The target is a MazF family transcriptional regulator from the DPANN group.

Target sequence: MRMQENGHENMLEISKGEIWLIDLPEGMGHEQKGKRPGIVAAGVKQTSIAIILPLTGEMDKARFAWTHPIAPSKENGLDKESVCLVFQMRSLDKQRLIHKFGKIEKKDMEAIDAILADMLKLERRS

Starting binder: MDKKLEKAMKEVSGYSDRVVKALKEALGNYSEEELLELFNNPDQLGAVVILILQYAGLTEEEIIEGLEFMKKVAEKYKKEYFNQ

The predicted pose of the binder on its target:
């Protein structure tokens, strides 16, 4: 007899485009670290792995390649303008996702997906 | 394709042709500089592998397989690079 567990609660439900407060580990170079918002780019359902794109409030970062500005909204839960640093994508354990702010708008996720395909040198079309 | 990457991928056997082919096609476009940076950053490597395989339409089981495959490839690649 197994203990009563709510499977989706224990398996942390995440979906593409959700914005979470995440605990980013120390990286190399100019990578973002510490607690900050991040976008879920993907998850692997049978694992504890999530692909995270960190956000920064440093708007001058929007000048760099493979970035995307995101305006705050009620739906996405951000309180200020942010920049998604797509080039700093990381695979992280879902335990590093602390709490959900909301979900980005479809247009923003589509723009980020195009950046991901370009950055990964893929010739994929939607 | 980078010669060290090609050698490392050949040395890691036991993985499905779909997984190996998808990763060869995508990572074959990477320079030595990009590969070294990637293989020294396990969290970035995992993200790249997952996304490449998802975009290629592979199954979740194949994506998990690809993560294991590329862990082994990265180890062999770094060994080959530093043994010089």
């Amino acid at each position: 007899m197994r203990m009563q567990e709510n499977g989706h609660e224990n398996m942390l439900e995440i979906s593409k485009g959700e914005i979470w407060l995440i605990d980013l580990p120390e990286g190399m170079g100019h990578e973002q670290k510490g607690k900050r918002p991040g976008i879920v780019a993907a998850g692997v359902k049978q694992t504890s792995i999530a692909i995270i794109l960190p956000l920064t409030g440093e708007m001058d970062k929007a000048r760099f390649a493979w970035t995307h500005p995101i305006a705050p909204s009620k739906e996405n839960g951000l309180d200020k303008e942010s920049v998604c640093l797509v080039f700093q994508m990381r695979s992280l354990d879902k335990q590093r996702l602390i709490h959900k702010f909301g979900k980005i708008e479809k247009k923003d996720m589509e723009a980020i997906d195009a950046i991901l395909a370009d950055m990964l040198k893929l010739e994929r079309r939607s | 394709m980078d010669k060290k990457l090609e050698k490392a991928m050949k040395e890691v056997s036991g993985y499905s042709d779909r997984v190996v082919k998808a990763l060869k096609e995508a990572l074959g476009n990477y320079s030595e500089e990009e590969l070294l940076e990637l293989f020294n950053n396990p969290d970035q490597l995992g993200a790249v592998v997952i996304l490449i395989l998802q975009y290629a339409g592979l199954t979740e089981e194949e994506i998990i397989e690809g993560l294991e495959f590329m862990k082994k490839v990265a180890e062999k690649y770094k060994k080959e690079y530093f043994n010089q």

All structures and binding outcomes here are computer predictions, not measurements.

## Trial 1

Problem: Would A47K disrupt binding?

Solution: Yes, predicted binding drops. Binder Ala47, in helix 4, nestles against target Ile51, Met89 and Arg90. Lysine keeps these neighbours, reaches Ser91 and hydrogen-bonds to the Met89 backbone, but binder Asp43 loses its backbone-to-backbone bond with target Ser91. The longer side chain may push the partners out of register.

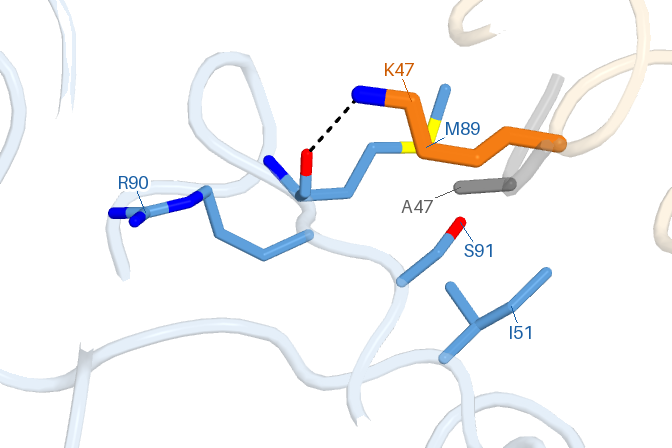
A47K beside target Ile51, Met89, Arg90 and Ser91, with the old side chain gray, the new one orange and target residues blue. Throughout, dashed lines are the polar contacts of just the one model drawn; the discussion ignores those that don't recur across predictions.

## Trial 2

Problem: Is binding worse or better with L51F?

Solution: Worse, by prediction. Binder Leu51, in helix 4, rests on target Met89 and Leu120. Phenylalanine leaves Met89 for Leu116, Leu120 and Leu122, while binder Gln44 loses its hydrogen bond to the target's Phe87 backbone. The ring suits these greasy surroundings chemically, so shape is the likelier problem.

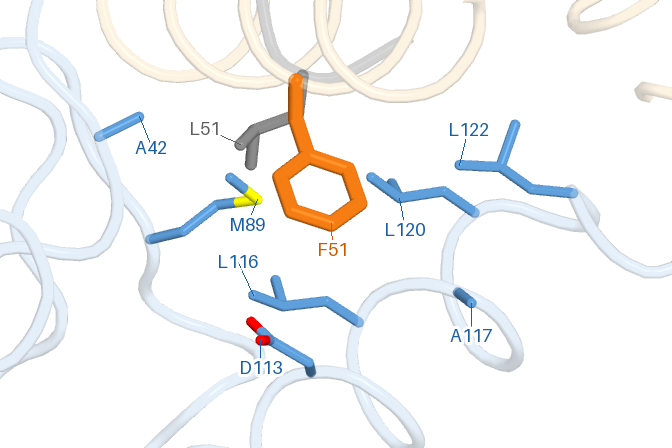
L51F among target Met89, Leu116, Leu120 and Leu122.

## Trial 3

Problem: Can I order N40Q, V48I and I64N without risking binding?

Solution: No, binding likely drops, and the complex cannot be placed reliably. Binder Asn40 only grazes the target, but Val48 meets target Met89 and Leu120, and Ile64, in helix 5, covers target Val44 and Thr47. Crowding at 48 or added polarity at 64 could be responsible.

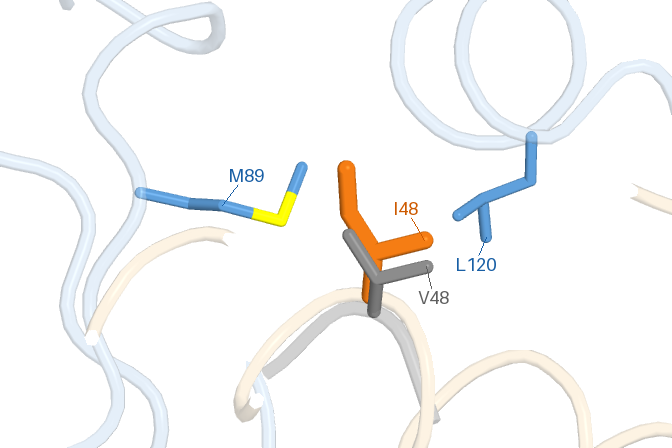
V48I near target Met89 and Leu120.

## Trial 4

Problem: Would I regret ordering A26L, Q54D and E61D?

Solution: Probably; predicted binding is far worse, with no dependable arrangement. Binder Ala26 has no stable contact, whereas Gln54 hydrogen-bonds to the target's Gly43 backbone and Glu61 to target Gln46. Shorter aspartates may fall short of both partners, though the leucine could also contribute.

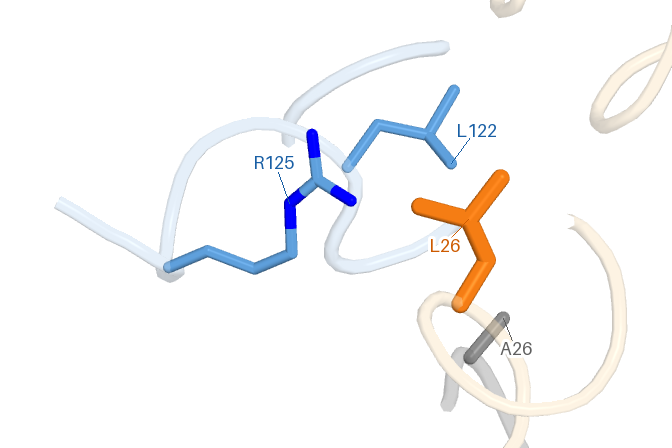
A26L near target Leu122 and Arg125.

## Trial 5

Problem: Would A47K with Y55Q disrupt binding?

Solution: Yes, severely in the prediction, and the binder's position becomes uncertain. Binder Tyr55, in helix 4, lies against target Leu116, Leu122 and Arg124. Since A47K alone does less harm, replacing that broad ring with polar glutamine probably adds to the damage.

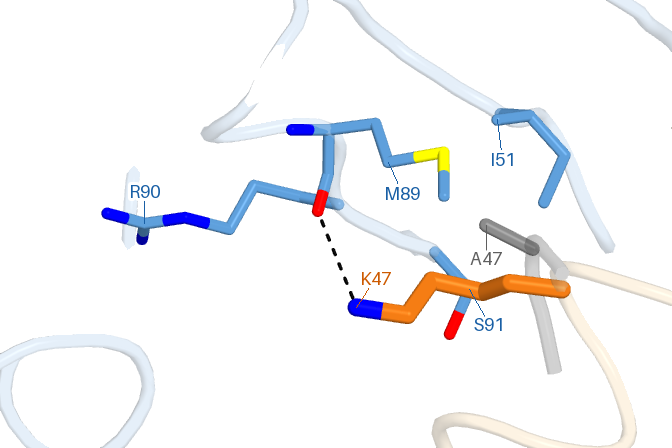
A47K beside target Ile51, Met89, Arg90 and Ser91.

## Trial 6

Problem: Is binding worse or better with A22V, Y30W and E60D?

Solution: Better, the model predicts. At binder loop position 30, tyrosine touches target Lys121, and the larger tryptophan also reaches Leu120. In helix 5, Asp60 keeps glutamate's hydrogen bond to the target's Lys45 backbone but loses the one to Gln46. Binder Val22 makes no lasting contact. Tryptophan's added hydrophobic coverage is a plausible cause, though it is not tested alone. All three substitutions enter the incumbent, the best design so far.

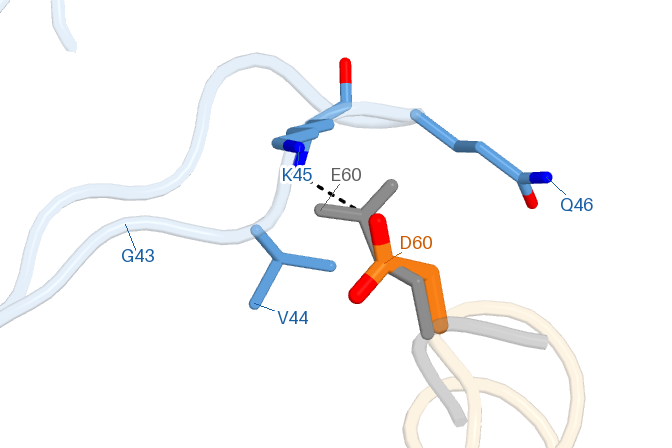
E60D beside target Gly43, Val44, Lys45 and Gln46.

## Trial 7

Problem: Can I order V22A, Y55K and D60S without risking binding?

Solution: No, binding is expected to weaken. Binder Lys55 still touches target Leu122, but offers a thin, charged chain in place of a ring. Binder Ser60 keeps the bond to the target's Lys45 backbone yet loses its packing against Val44 and Gln46. Either could matter, while binder position 22 stays off the interface.

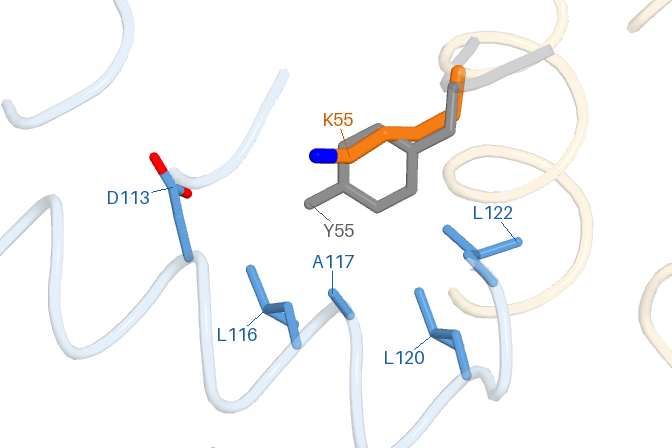
Y55K near target Asp113, Leu116, Leu120 and Leu122.

## Trial 8

Problem: Would I regret ordering A47Q, L51F and I52L?

Solution: Probably; modelled binding falls sharply, and no trustworthy complex emerges. In the incumbent, binder Ala47 and Leu51 share target Ile51 and Met89, while binder Ile52 touches target Leu122. Enlarging two residues a helical turn apart may overfill their shared surface.

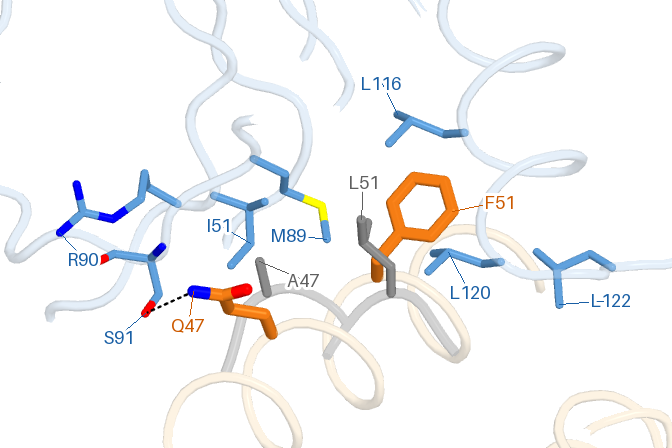
L51F and A47Q near target Ile51, Met89, Arg90 and Leu120.

## Trial 9

Problem: Would E34G, G46R and L51F disrupt binding?

Solution: Yes, binding is predicted to suffer. Removing the side chain of binder Glu34, in helix 3, erases its salt bridge with target Lys121, and binder Trp30 loses that lysine too. Binder Phe51 again shifts from target Met89 toward Leu116 and Leu122. A new hydrogen bond from binder Arg46 to target Ser91 apparently cannot compensate.

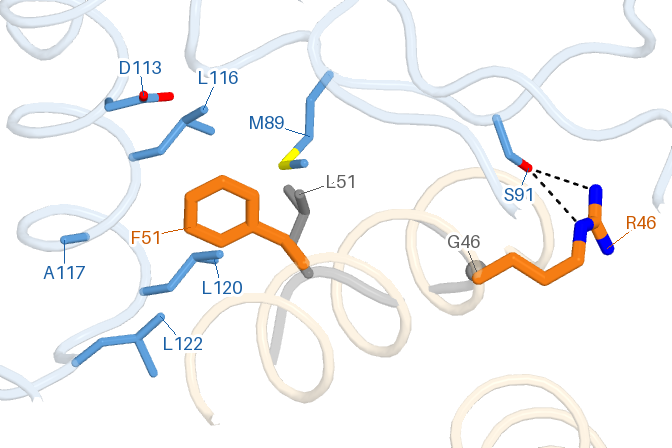
L51F and G46R near target Met89, Ser91, Leu116 and Leu120.

## Trial 10

Problem: Is binding worse or better with V48E, L51M and I64H?

Solution: Far worse in the model, which finds no convincing placement. Binder Val48 and Leu51 both cover target Met89 and Leu120, and binder Ile64 meets target Thr47. Burying glutamate's charge against that oily pair is a likely cost, but the other substitutions may share the blame.

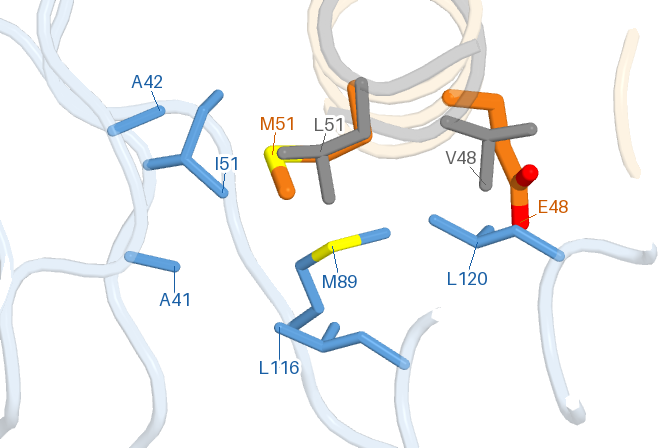
L51M and V48E near target Ile51, Met89, Leu116 and Leu120.

## Trial 11

Problem: Can I order V22T and G46A without risking binding?

Solution: Yes, predicted binding holds about steady. Binder Thr22 stays clear of the target, and Ala46, in helix 4, only brushes target Ser91, as glycine does. Neither adds a real contact, and the incumbent stays.

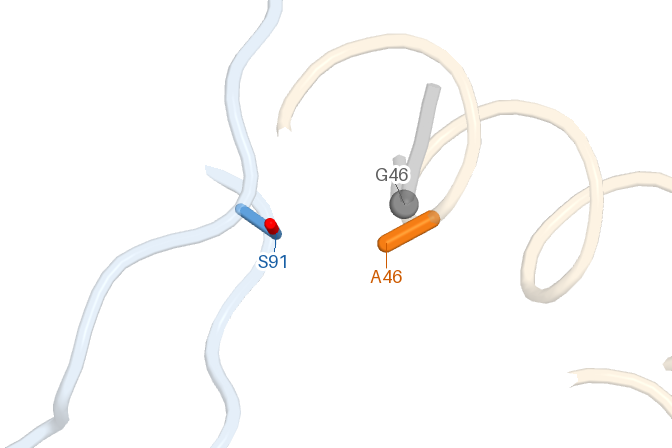
G46A beside target Ser91.

## Trial 12

Problem: Would I regret ordering E34D, Q44W and L51F?

Solution: Probably; computed binding is much worse. Binder Asp34 keeps its charge but seems too short to bridge to target Lys121. Binder Trp44 leans on target Met89, giving up glutamine's hydrogen bond to the Phe87 backbone. Binder Phe51 repeats its shift away from Met89, so several losses coincide.

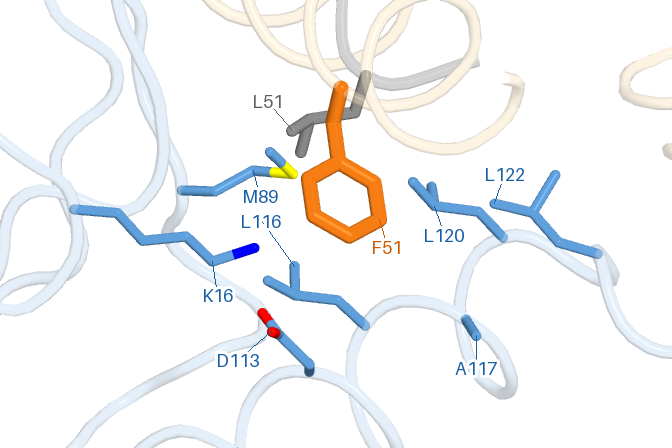
L51F among target Met89, Leu116, Leu120 and Leu122.

## Trial 13

Problem: Would V22F, W30N and Y55T disrupt binding?

Solution: Yes, predicted binding falls steeply, leaving the pose in doubt. Binder Trp30 covers target Leu120 and Lys121, and binder Tyr55 covers target Leu122. Small polar replacements probably leave both patches exposed, while the effect of binder Phe22 is unknown.

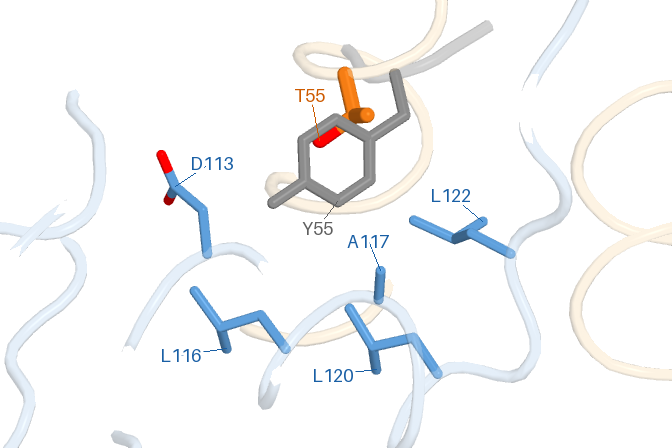
Y55T near target Asp113, Leu116, Leu120 and Leu122.

## Trial 14

Problem: Is binding worse or better with G46Y?

Solution: Better, by prediction. Binder Gly46 merely skims target Ser91, whereas tyrosine reaches Ile49 on a target strand. Binder Asp43 loses contact with target Arg90, and binder Gln44 its bond to the target's Phe87 backbone, but the new hydrophobic contact appears to outweigh both. Alanine's lack of effect in trial 11 suggests that reach matters. Tyr46 joins the incumbent.

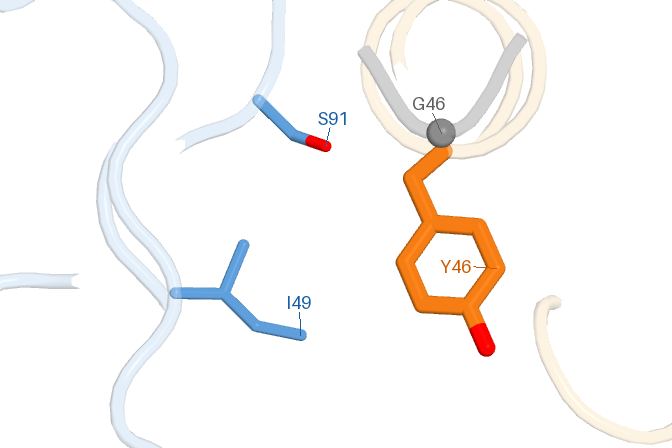
G46Y beside target Ile49 and Ser91.

## Trial 15

Problem: Can I order Y55E, D60Y and I64V without risking binding?

Solution: No, a large drop is predicted, with no reliable docking. In the incumbent, binder Tyr55 lies against target Leu122 and Arg124, while binder Asp60 and Ile64 hold the target's loop from Val44 to Thr47. Charge beside the leucine, bulk at 60 and reduced coverage at 64 are all possible causes.

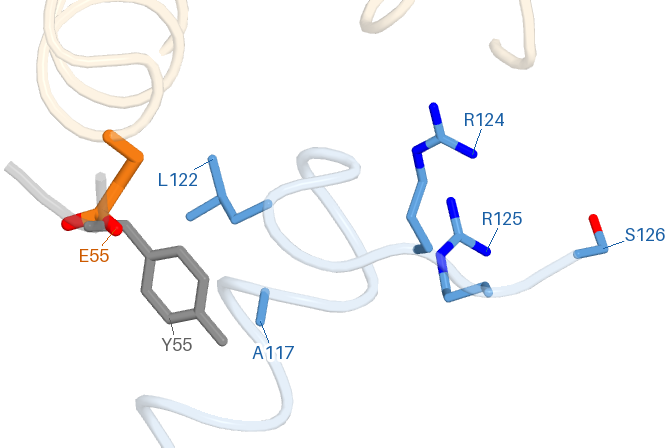
Y55E near target Leu122, Arg124 and Arg125.

## Trial 16

Problem: Would I regret ordering Y46A, Y55G and D60E?

Solution: Probably; expected binding declines. Binder Ala46 cannot reach target Ile49, and binder Gly55 abandons target Leu122 and Arg124. Binder Glu60 regains a hydrogen bond to the target's Gln46 backbone, which seems insufficient to offset losing both rings.

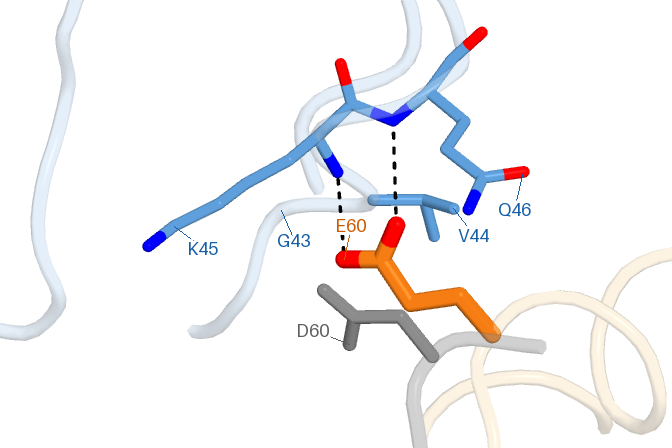
D60E beside target Gly43, Val44, Lys45 and Gln46.

## Trial 17

Problem: Would A26T with V48A disrupt binding?

Solution: No, predicted binding improves. Binder Thr26, in helix 2, makes only glancing contact around target Leu120 to Leu122, much like alanine. At binder position 48, valine presses on target Leu120, while alanine just brushes it and Met89. The contacts do not explain the gain, though a smaller side chain might let helix 4 settle more comfortably. Both substitutions are carried forward.

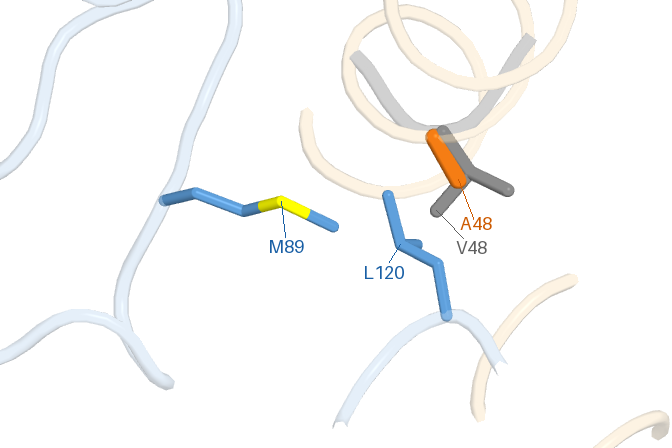
V48A near target Met89 and Leu120.

## Trial 18

Problem: Is binding worse or better with T26A, E37A and I64L?

Solution: Better, the model predicts. Binder Ala26 and Ala37 have no persistent target contact, and binder Leu64 keeps target Thr47 but lets go of Val44. Binder Gln44 gains hydrogen bonds to the target's Phe87 and Met89 backbones, while binder Trp30 and Tyr55 lose theirs to the target's Leu120 backbone and Asp113, respectively. This mixed exchange singles out no cause. All three substitutions are kept.

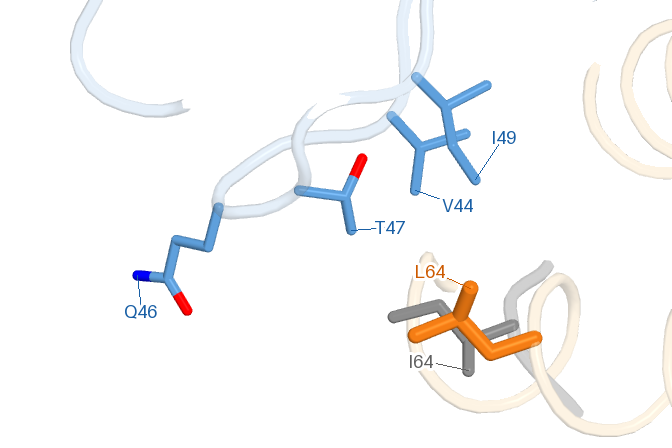
I64L near target Val44, Gln46, Thr47 and Ile49.

## What this target wants

The design from trial 18 is the best overall, with far better predicted binding than the start and a confidently modelled interface. It carries A22V, Y30W, E37A, G46Y, V48A, E60D and I64L.

Final binder: MDKKLEKAMKEVSGYSDRVVKVLKEALGNWSEEELLALFNNPDQLYAAVILILQYAGLTDEEILEGLEFMKKVAEKYKKEYFNQ

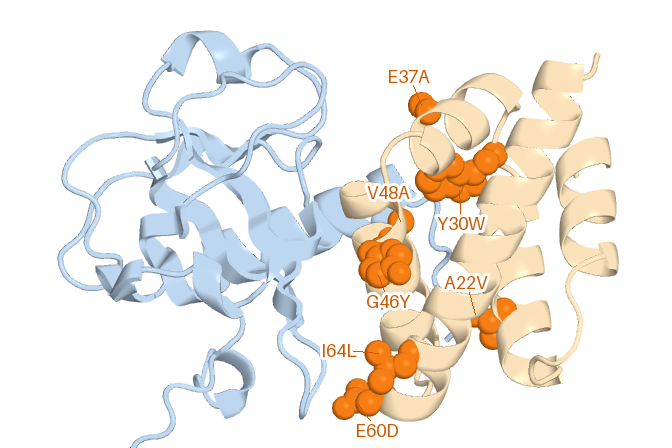
The final complex, with the target pale blue, the binder pale orange and side chains that differ from the start as orange spheres.

The predictions favor a closely fitted helix 4. Binder position 47 suits alanine against target Ile51, Met89 and Arg90, and alanine also serves at 48. Binder Ile50 covers target Val44 and Ile51, while Leu51 is preferred to phenylalanine beside target Leu120. Large rings fit around this core: binder Tyr46, which gains target Ile49 when introduced, Tyr55 on target Leu122, and Trp30 on target Leu120 and Lys121.

The favored polar contacts mostly engage the target's backbone: binder Asp43 with Ser91, Gln44 with Phe87 and Met89, Gln54 with Gly43, and Asp60 with Lys45. Binder Glu34 supplies a salt bridge to target Lys121, and hydrophobic Leu64 covers target Thr47.

The clearest things to avoid are lysine at binder position 47 and phenylalanine at 51, each unfavorable alone. With less certainty, because the substitutions come in groups, the predictions also discourage removing the rings at 30 and 55, shortening Glu34 or Gln54, and placing charge at 48 or polar side chains at 64.